The binder covered a patch of helices and adjoining loops on a BON domain-containing protein from the Terrabacteria group. This surface offered tryptophans and leucines for packing, with histidines, a serine and charged residues around them.

Target sequence: MNTRPSQQPPGHYELRIEGHLSEHWSTWFDGLTLTHADDGTTILRGPVTDQAQLHGLIARIRDLGATLLSVNVSDADS

Starting binder, an antibody Fv: VH: EVTLKESGPALVKPTQTLTLTCTFSGFSGGGKSLLLGWIRQPPGKALEWLANILDDDTKHYNPSLKNRLTISKDTSKNQVVLTMTNMDPVDTATYYCARITRYGFPVWGQGTMVTVSS VL: DIQMTQSPSSLSASVGDRVTITCLASEDIGDDLAWYQQKPGKAPKLLIYAADKLQSGVPSRFSGSGSGTDYTLTISSLQPEDFATYYCQQGEELPYTFGGGTKVEIK

Backbone model:
Amino acid sequence: MNTRPSQQPPGHYELRIEGHLSEHWSTWFDGLTLTHADDGTTILRGPVTDQAQLHGLIARIRDLGATLLSVNVSDADS
Amino acid sequence: EVTLKESGPALVKPTQTLTLTCTFSGFSGGGKSLLLGWIRQPPGKALEWLANILDDDTKHYNPSLKNRLTISKDTSKNQVVLTMTNMDPVDTATYYCARITRYGFPVWGQGTMVTVSS
Amino acid sequence: DIQMTQSPSSLSASVGDRVTITCLASEDIGDDLAWYQQKPGKAPKLLIYAADKLQSGVPSRFSGSGSGTDYTLTISSLQPEDFATYYCQQGEELPYTFGGGTKVEIK
Repeated sequence: MNTRPSQQPPGHYELRIEGHLSEHWSTWFDGLTLTHADDGTTILRGPVTDQAQLHGLIARIRDLGATLLSVNVSDADS
Repeated sequence: EVTLKESGPALVKPTQTLTLTCTFSGFSGGGKSLLLGWIRQPPGKALEWLANILDDDTKHYNPSLKNRLTISKDTSKNQVVLTMTNMDPVDTATYYCARITRYGFPVWGQGTMVTVSS
Repeated sequence: DIQMTQSPSSLSASVGDRVTITCLASEDIGDDLAWYQQKPGKAPKLLIYAADKLQSGVPSRFSGSGSGTDYTLTISSLQPEDFATYYCQQGEELPYTFGGGTKVEIK
């Protein structure tokens, strides 16, 4: 019997990108908040409504020529 | 690899509206986004960025051009169109279409020379 | 707007020389700096992106360095095909802006 972990609802996501991404790109990423981390990476953070939107955001990172390092998810209240 | 080609009139009179078309080809698609922009270069002078259009129809314009610019995309024709109103002799330049990435413009069209004179 | 001041505006050099070109941004641009080569009658060609990353197909004699506001393009051993005009460009803030260019001529 395969059981999934507890519910994984649409919620807040953190997409970490290698290197510096200029803040003016944030509007192309559905208004996700762009933060420059101390380790030189860039984090796009915010609500994502479904998997189609998430995959769209990932594809935009690829097509902009950026390297995606990680994707993390949390509950919408975080 | 995408190929870009600009087209439009070589000569425009002052006050007229310039319409330039960038036709892109060699883009295999498959869910990939194509981000395009326009840059111009007056003879013997530096490059000046004009406008971007992103795959979700987000647009950016150089504010120095005082809303003279309109950029649009027709993906069914593989075209991006730039319109620039109220042309003046100082707008004489080579106009380039270019692909945009986070790191700049890795692919350029050949450019099209536009002369604005009476 | 971020002003890009490029120097020198021109230089003369011999084949085999080491050439350096500088670009000064009016504010920190977070290494969002590209270098382009342009030959007469041709479109610019991207050489360096992200201040120090070599674009695919560009010879390794080209290198970029710098951070913050001060950036340098270096050609370690100038070749005959390198006589061209070079431009820096910041992508940190709209409007994107270019330096005034550096014309590299044969001595």

All structures and changes in binding described here were computed, and none was measured. Binder residues carry the prefix VH or VL, and residues without one belong to the target. Numbering runs sequentially along each chain rather than following an antibody scheme. Each variant was built on the baseline, the best design up to that point, and compared with it.

## Variant 1: VH D55E

VH D55, in CDR-H2, hydrogen-bonded to target W28 and lay against it. The VH D55E form was predicted to grip the target about as tightly as the baseline and was not kept. Glutamate only grazed W28 and R60. VH T101 gained contact with L64 while CDR-H1 lost backbone bonds to R62 and D63, so gains may have offset losses.

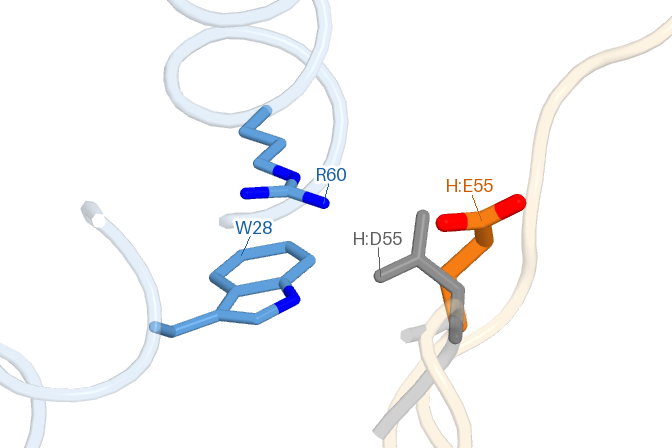
VH D55E beside W28 and R60, with the old side chain gray, the new one orange and target residues blue. Dashes in these pictures mark polar contacts in a single prediction; the text goes by what most predictions agree on, which may be fewer bonds.

## Variant 2: VH G31W and VH S33Y

In CDR-H1, the VH G31 backbone bonded to R62, while VH S33 touched W28 and hydrogen-bonded to D63. In predicted binding, these edits left the variant inferior to the baseline. It could not be placed reliably on the target, so crowding by the large rings is only a guess.

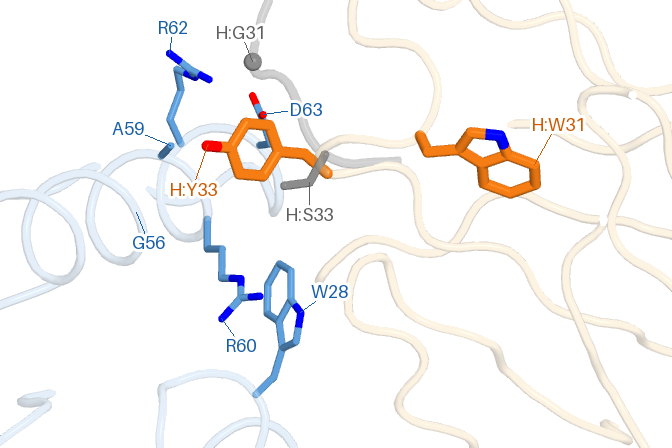
VH G31W and VH S33Y with target W28, R60, R62 and D63.

## Variant 3: VH L35I and VL Y96E

VH L35, in CDR-H1, rested on W25 and W28. VL Y96, in CDR-L3, lay against H24 and hydrogen-bonded to it. With both edits, affinity was expected to fall. Isoleucine still met the tryptophans, but glutamate scarcely reached H24, and VH L54 lost W25. Removing the tyrosine ring was a plausible cause, though neither edit was tested alone.

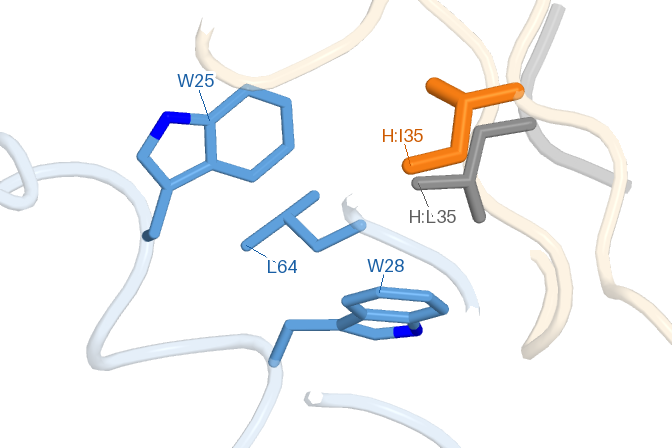
VH L35I with target W25, W28 and L64.

## Variant 4: VH R102K and VL G91N

VH R102, in CDR-H3, bonded to the backbones of E18, H20 and L64 and lay across L21, L64, G65 and A66. In CDR-L3, the VL G91 backbone bonded to S22 and H24. The prediction was a roughly neutral change, and the baseline stood. Lysine lost E18 and G65 but otherwise behaved like arginine, and asparagine preserved the backbone bonds. Added packing on L64 may have balanced bonds lost from CDR-H1.

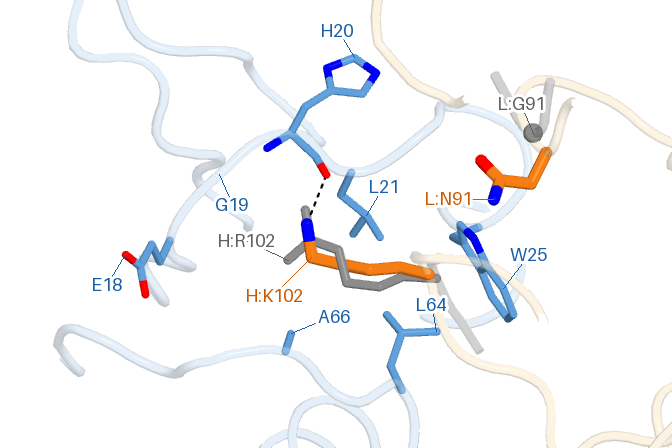
VH R102K and VL G91N with target E18, H20, L21, L64 and A66.

## Variant 5: VH I100F and VL D32N

VH I100, in CDR-H3, leaned on W25, and VL D32, in CDR-L1, hydrogen-bonded to S22. The edited binder was modelled as comparable to the baseline and was set aside. Both new residues kept those contacts, suggesting that either site accepted related chemistry. Elsewhere, VH T101 met L64 and VL G91 lost its bond to H24.

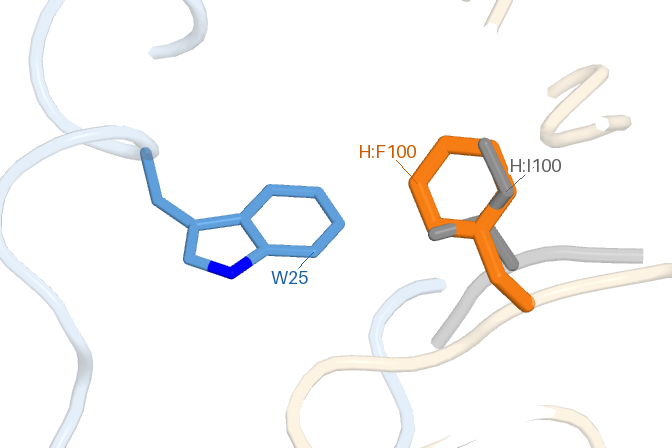
VH I100F with target W25.

## Variant 6: VH D55Y and VH R102F

These edits put aromatic rings in place of the aspartate on W28 and the arginine that reached the E18 and H20 backbones. In the computation, the pair appeared neutral and was not adopted. Tyrosine only brushed W28. Phenylalanine kept the backbone bond to L64 and settled among L21, W25, F29, L64 and A66, where hydrophobic packing perhaps compensated for lost hydrogen bonds.

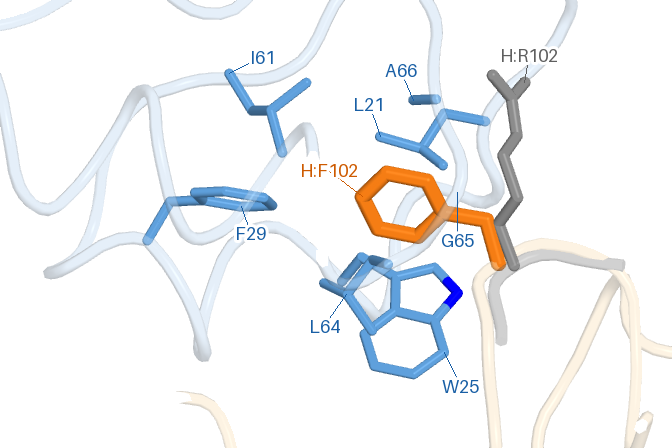
VH R102F with target L21, W25, F29, L64 and A66.

## Variant 7: VH D55M and VH H60Q

VH D55 bonded to W28, whereas VH H60, also in CDR-H2, hardly met T27. This form was predicted to hold the target about as tightly, leaving the baseline unchanged. Methionine lay along W28 and R60, and glutamine skimmed H24. The new packing may have made up for CDR-H1 losing its backbone bonds to R62 and D63.

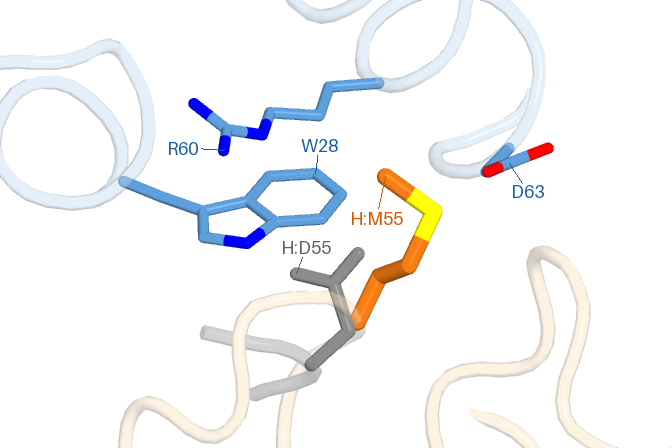
VH D55M with target W28, R60 and D63.

## Variant 8: VH D55G and VH I100V

One edit removed the side chain bonded to W28, and the other shortened the one resting on W25. For predicted binding, the pair was superior and became the baseline. Glycine made little contact with W28, and valine kept W25. VH L35 now reached D63 and L64, although CDR-H1 lost hydrogen bonds to R62 and D63. Smaller residues may have let the surfaces settle together, but neither edit could be credited alone.

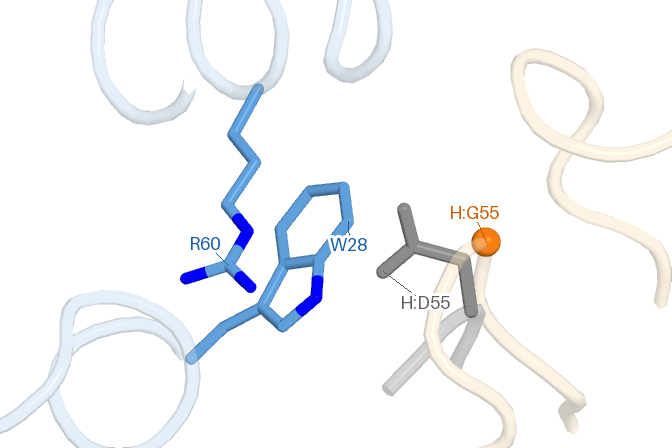
VH D55G with target W28 and R60.

## Variant 9: VH L35N and VL G91H

VH L35 now spanned W25, W28, D63 and L64, and the VL G91 backbone still bonded to S22 and H24. With these edits, computed affinity fell. Asparagine retained only W28, and histidine bonded only to S22. A polar amide probably suited the largely hydrophobic patch poorly, though the lost H24 bond could also have mattered.

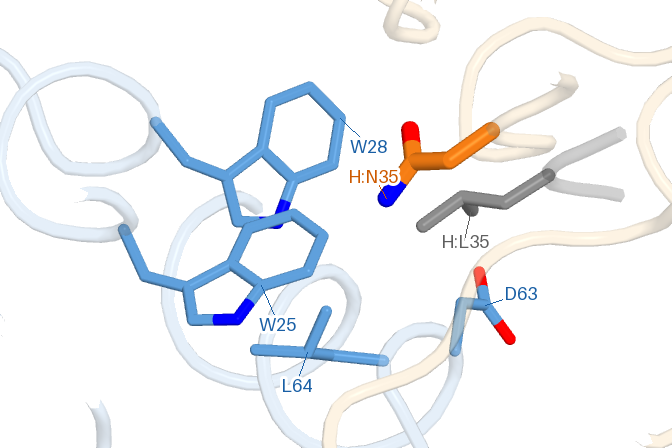
VH L35N with target W25, W28, D63 and L64.

## Variant 10: VH S33H and VH L35Y

Rings replaced both VH S33, which touched D63, and the leucine lying against W25, W28, D63 and L64. The prediction was a far worse binder. No trustworthy arrangement of the complex emerged, so contacts could not explain the drop. Too much bulk in CDR-H1 was one possibility.

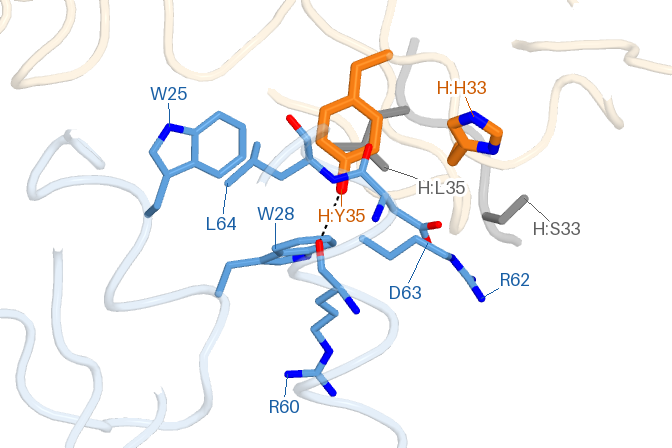
VH S33H and VH L35Y with target W25, W28, D63 and L64.

## Variant 11: VL D32Y and VL Y96E

In this baseline, VL D32 only grazed H20 and S22, while VL Y96 held H24 by packing and hydrogen bonding. The edited binder was modelled as far weaker. The new tyrosine lay against H20 and L21 and bonded to their backbones, but glutamate found no lasting partner. As in variant 3, losing the ring against H24 was a likely but unisolated cause.

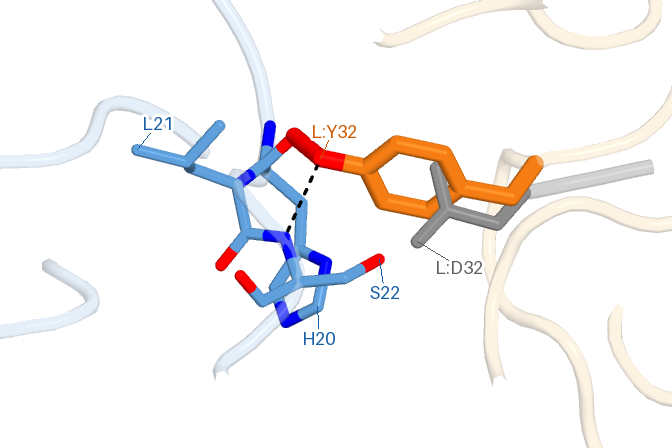
VL D32Y with target H20, L21 and S22.

## Variant 12: VL D31N

VL D31, in CDR-L1, had no stable contact with the target. Swapping its acid for an amide appeared neutral for predicted binding, and the edit was dropped. Asparagine made no stable contact either, which probably explains why the charge mattered little.

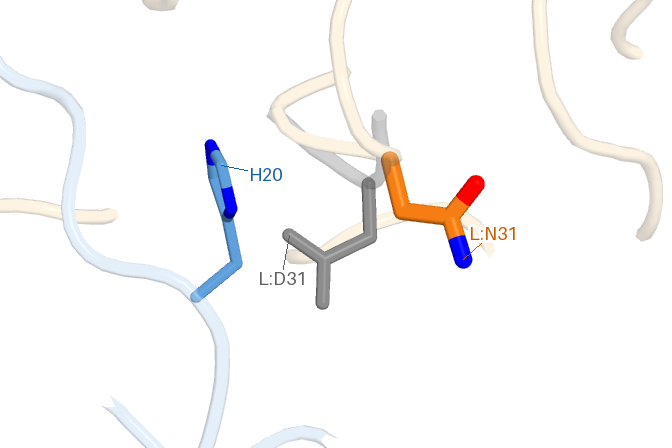
VL D31N with target H20.

## Variant 13: VH D56L and VL D32S

VH D56, in CDR-H2, touched W28 and hydrogen-bonded to it, while VL D32 lightly met H20 and S22. This form was expected to grip about as tightly and was not carried forward. Leucine lost steady contact with the target, but serine bonded to S22, and VH T58 and VH H60 engaged T27. These changes may have cancelled out.

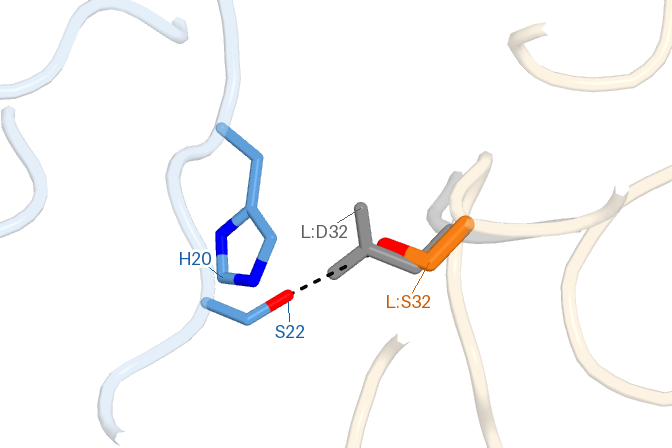
VL D32S with target H20 and S22.

## Variant 14: VH L34I and VH V100L

VH L34, in CDR-H1, made no persistent target contact, and VH V100 rested on W25. In modelled binding, the variant was on par with the baseline, which stayed. Isoleucine remained out of contact and leucine kept W25, consistent with that ring accepting various hydrophobic partners.

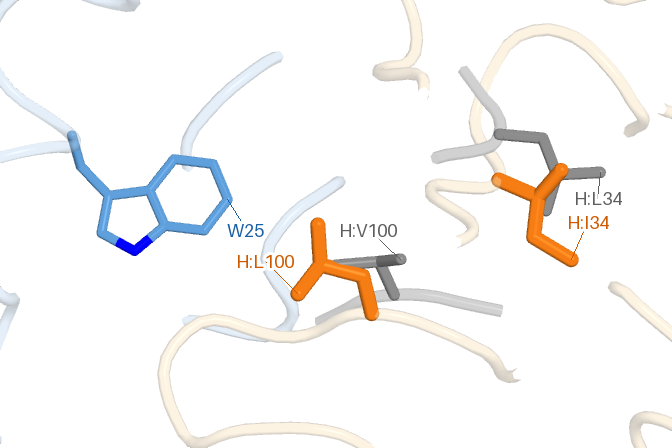
VH L34I and VH V100L with target W25.

## Variant 15: VH L35Y and VL G91I

These edits enlarged the leucine on W25, W28, D63 and L64 and the glycine whose backbone bonded to S22 and H24. A binder carrying both was predicted to lose affinity. Tyrosine kept only W28 and L64, isoleucine bonded only to H24, and VL E92 lost its bond to H20. Extra bulk at either position may have disturbed the fit.

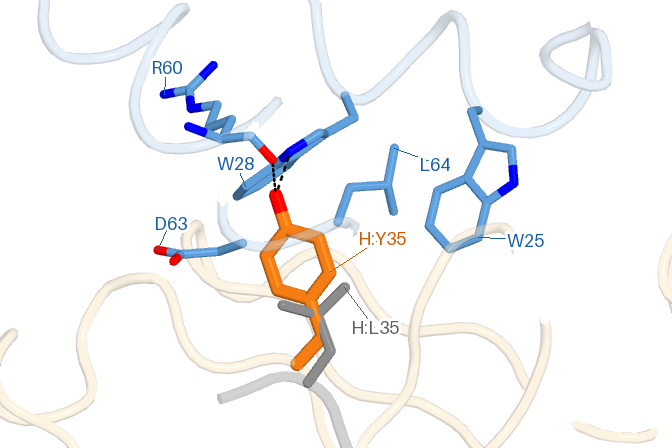
VH L35Y with target W25, W28, D63 and L64.

## Variant 16: VL D32N and VL G91S

VL D32 had only glancing contact with H20 and S22, and VL G91 bonded through its backbone to S22 and H24. The prediction was a better binder, and both edits joined the baseline. Asparagine bonded to the backbone and side chain of H20, while serine kept only the S22 bond. VL K53 formed a salt bridge with E18, and VL D31 and VL E92 gained bonds to H20 and S22, respectively. Removing a negative charge may have helped VL approach this loop, but VL D32N had also been part of neutral variant 5, so context probably mattered.

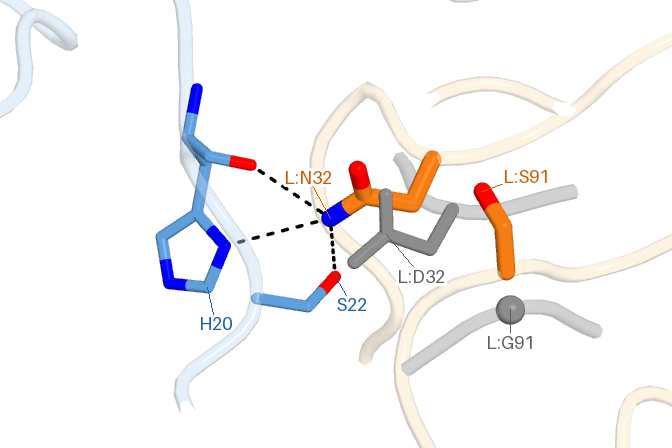
VL D32N and VL G91S with target H20 and S22.

## Variant 17: VH D56N

VH D56 now lay against W28 and formed a salt bridge with R60. The edit appeared to boost computed binding and was kept. Asparagine gave up the salt bridge, stayed on W28 and bonded to the T27 backbone. VH T58 also bonded to T27, and VH H60 to the H24 backbone. Unlike aspartate, asparagine has a side chain that donates hydrogen bonds, which may have seated CDR-H2 better along this helix.

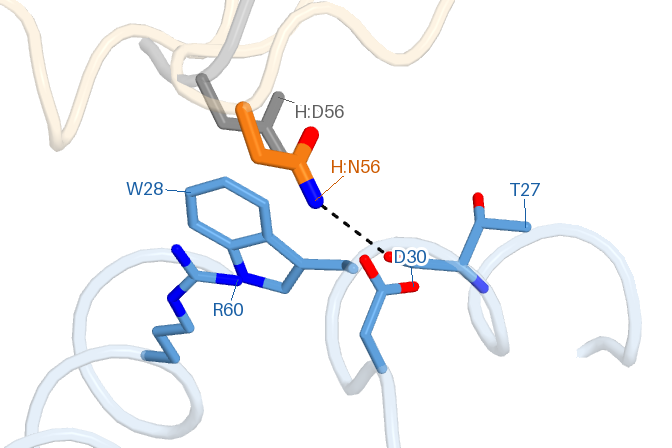
VH D56N with target T27, W28, D30 and R60.

## The best design and the target's preferences

Variant 17 was the best overall and was predicted to bind far better than the start. It carried VH D55G, VH D56N, VH I100V, VL D32N and VL G91S.

Final sequence: VH: EVTLKESGPALVKPTQTLTLTCTFSGFSGGGKSLLLGWIRQPPGKALEWLANILGNDTKHYNPSLKNRLTISKDTSKNQVVLTMTNMDPVDTATYYCARVTRYGFPVWGQGTMVTVSS VL: DIQMTQSPSSLSASVGDRVTITCLASEDIGDNLAWYQQKPGKAPKLLIYAADKLQSGVPSRFSGSGSGTDYTLTISSLQPEDFATYYCQQSEELPYTFGGGTKVEIK

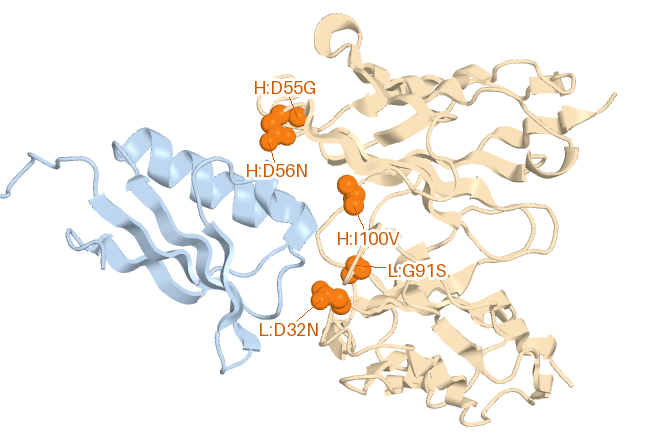
The whole final complex, with the target pale blue, the binder pale orange and side chains that differ from the start as orange spheres.

The predictions favored a hydrophobic center, with VH L35, VH L54, VH V100 and VH T101 covering W25, W28 and L64, and with VL L94 and VL Y96 against H24. VH position 100 accepted several nonpolar side chains. VH R102 bridged the loop around H20 and the stretch from L64 to A66, though lysine and phenylalanine were tolerated there in paired edits.

Around that center, the predictions favored neutral hydrogen-bonding groups, namely VH N56 toward T27 and VL N32 toward H20, with VL K53 opposite E18. The best design also had small residues at VH position 55 and VL position 91, although each arrived with another edit.

The predictions argued against replacing VH L35, putting glutamate in place of VL Y96, and adding rings at VH positions 31 and 33. Every variant with such an edit was expected to bind less well, but all were paired edits, so the share of each remains an inference.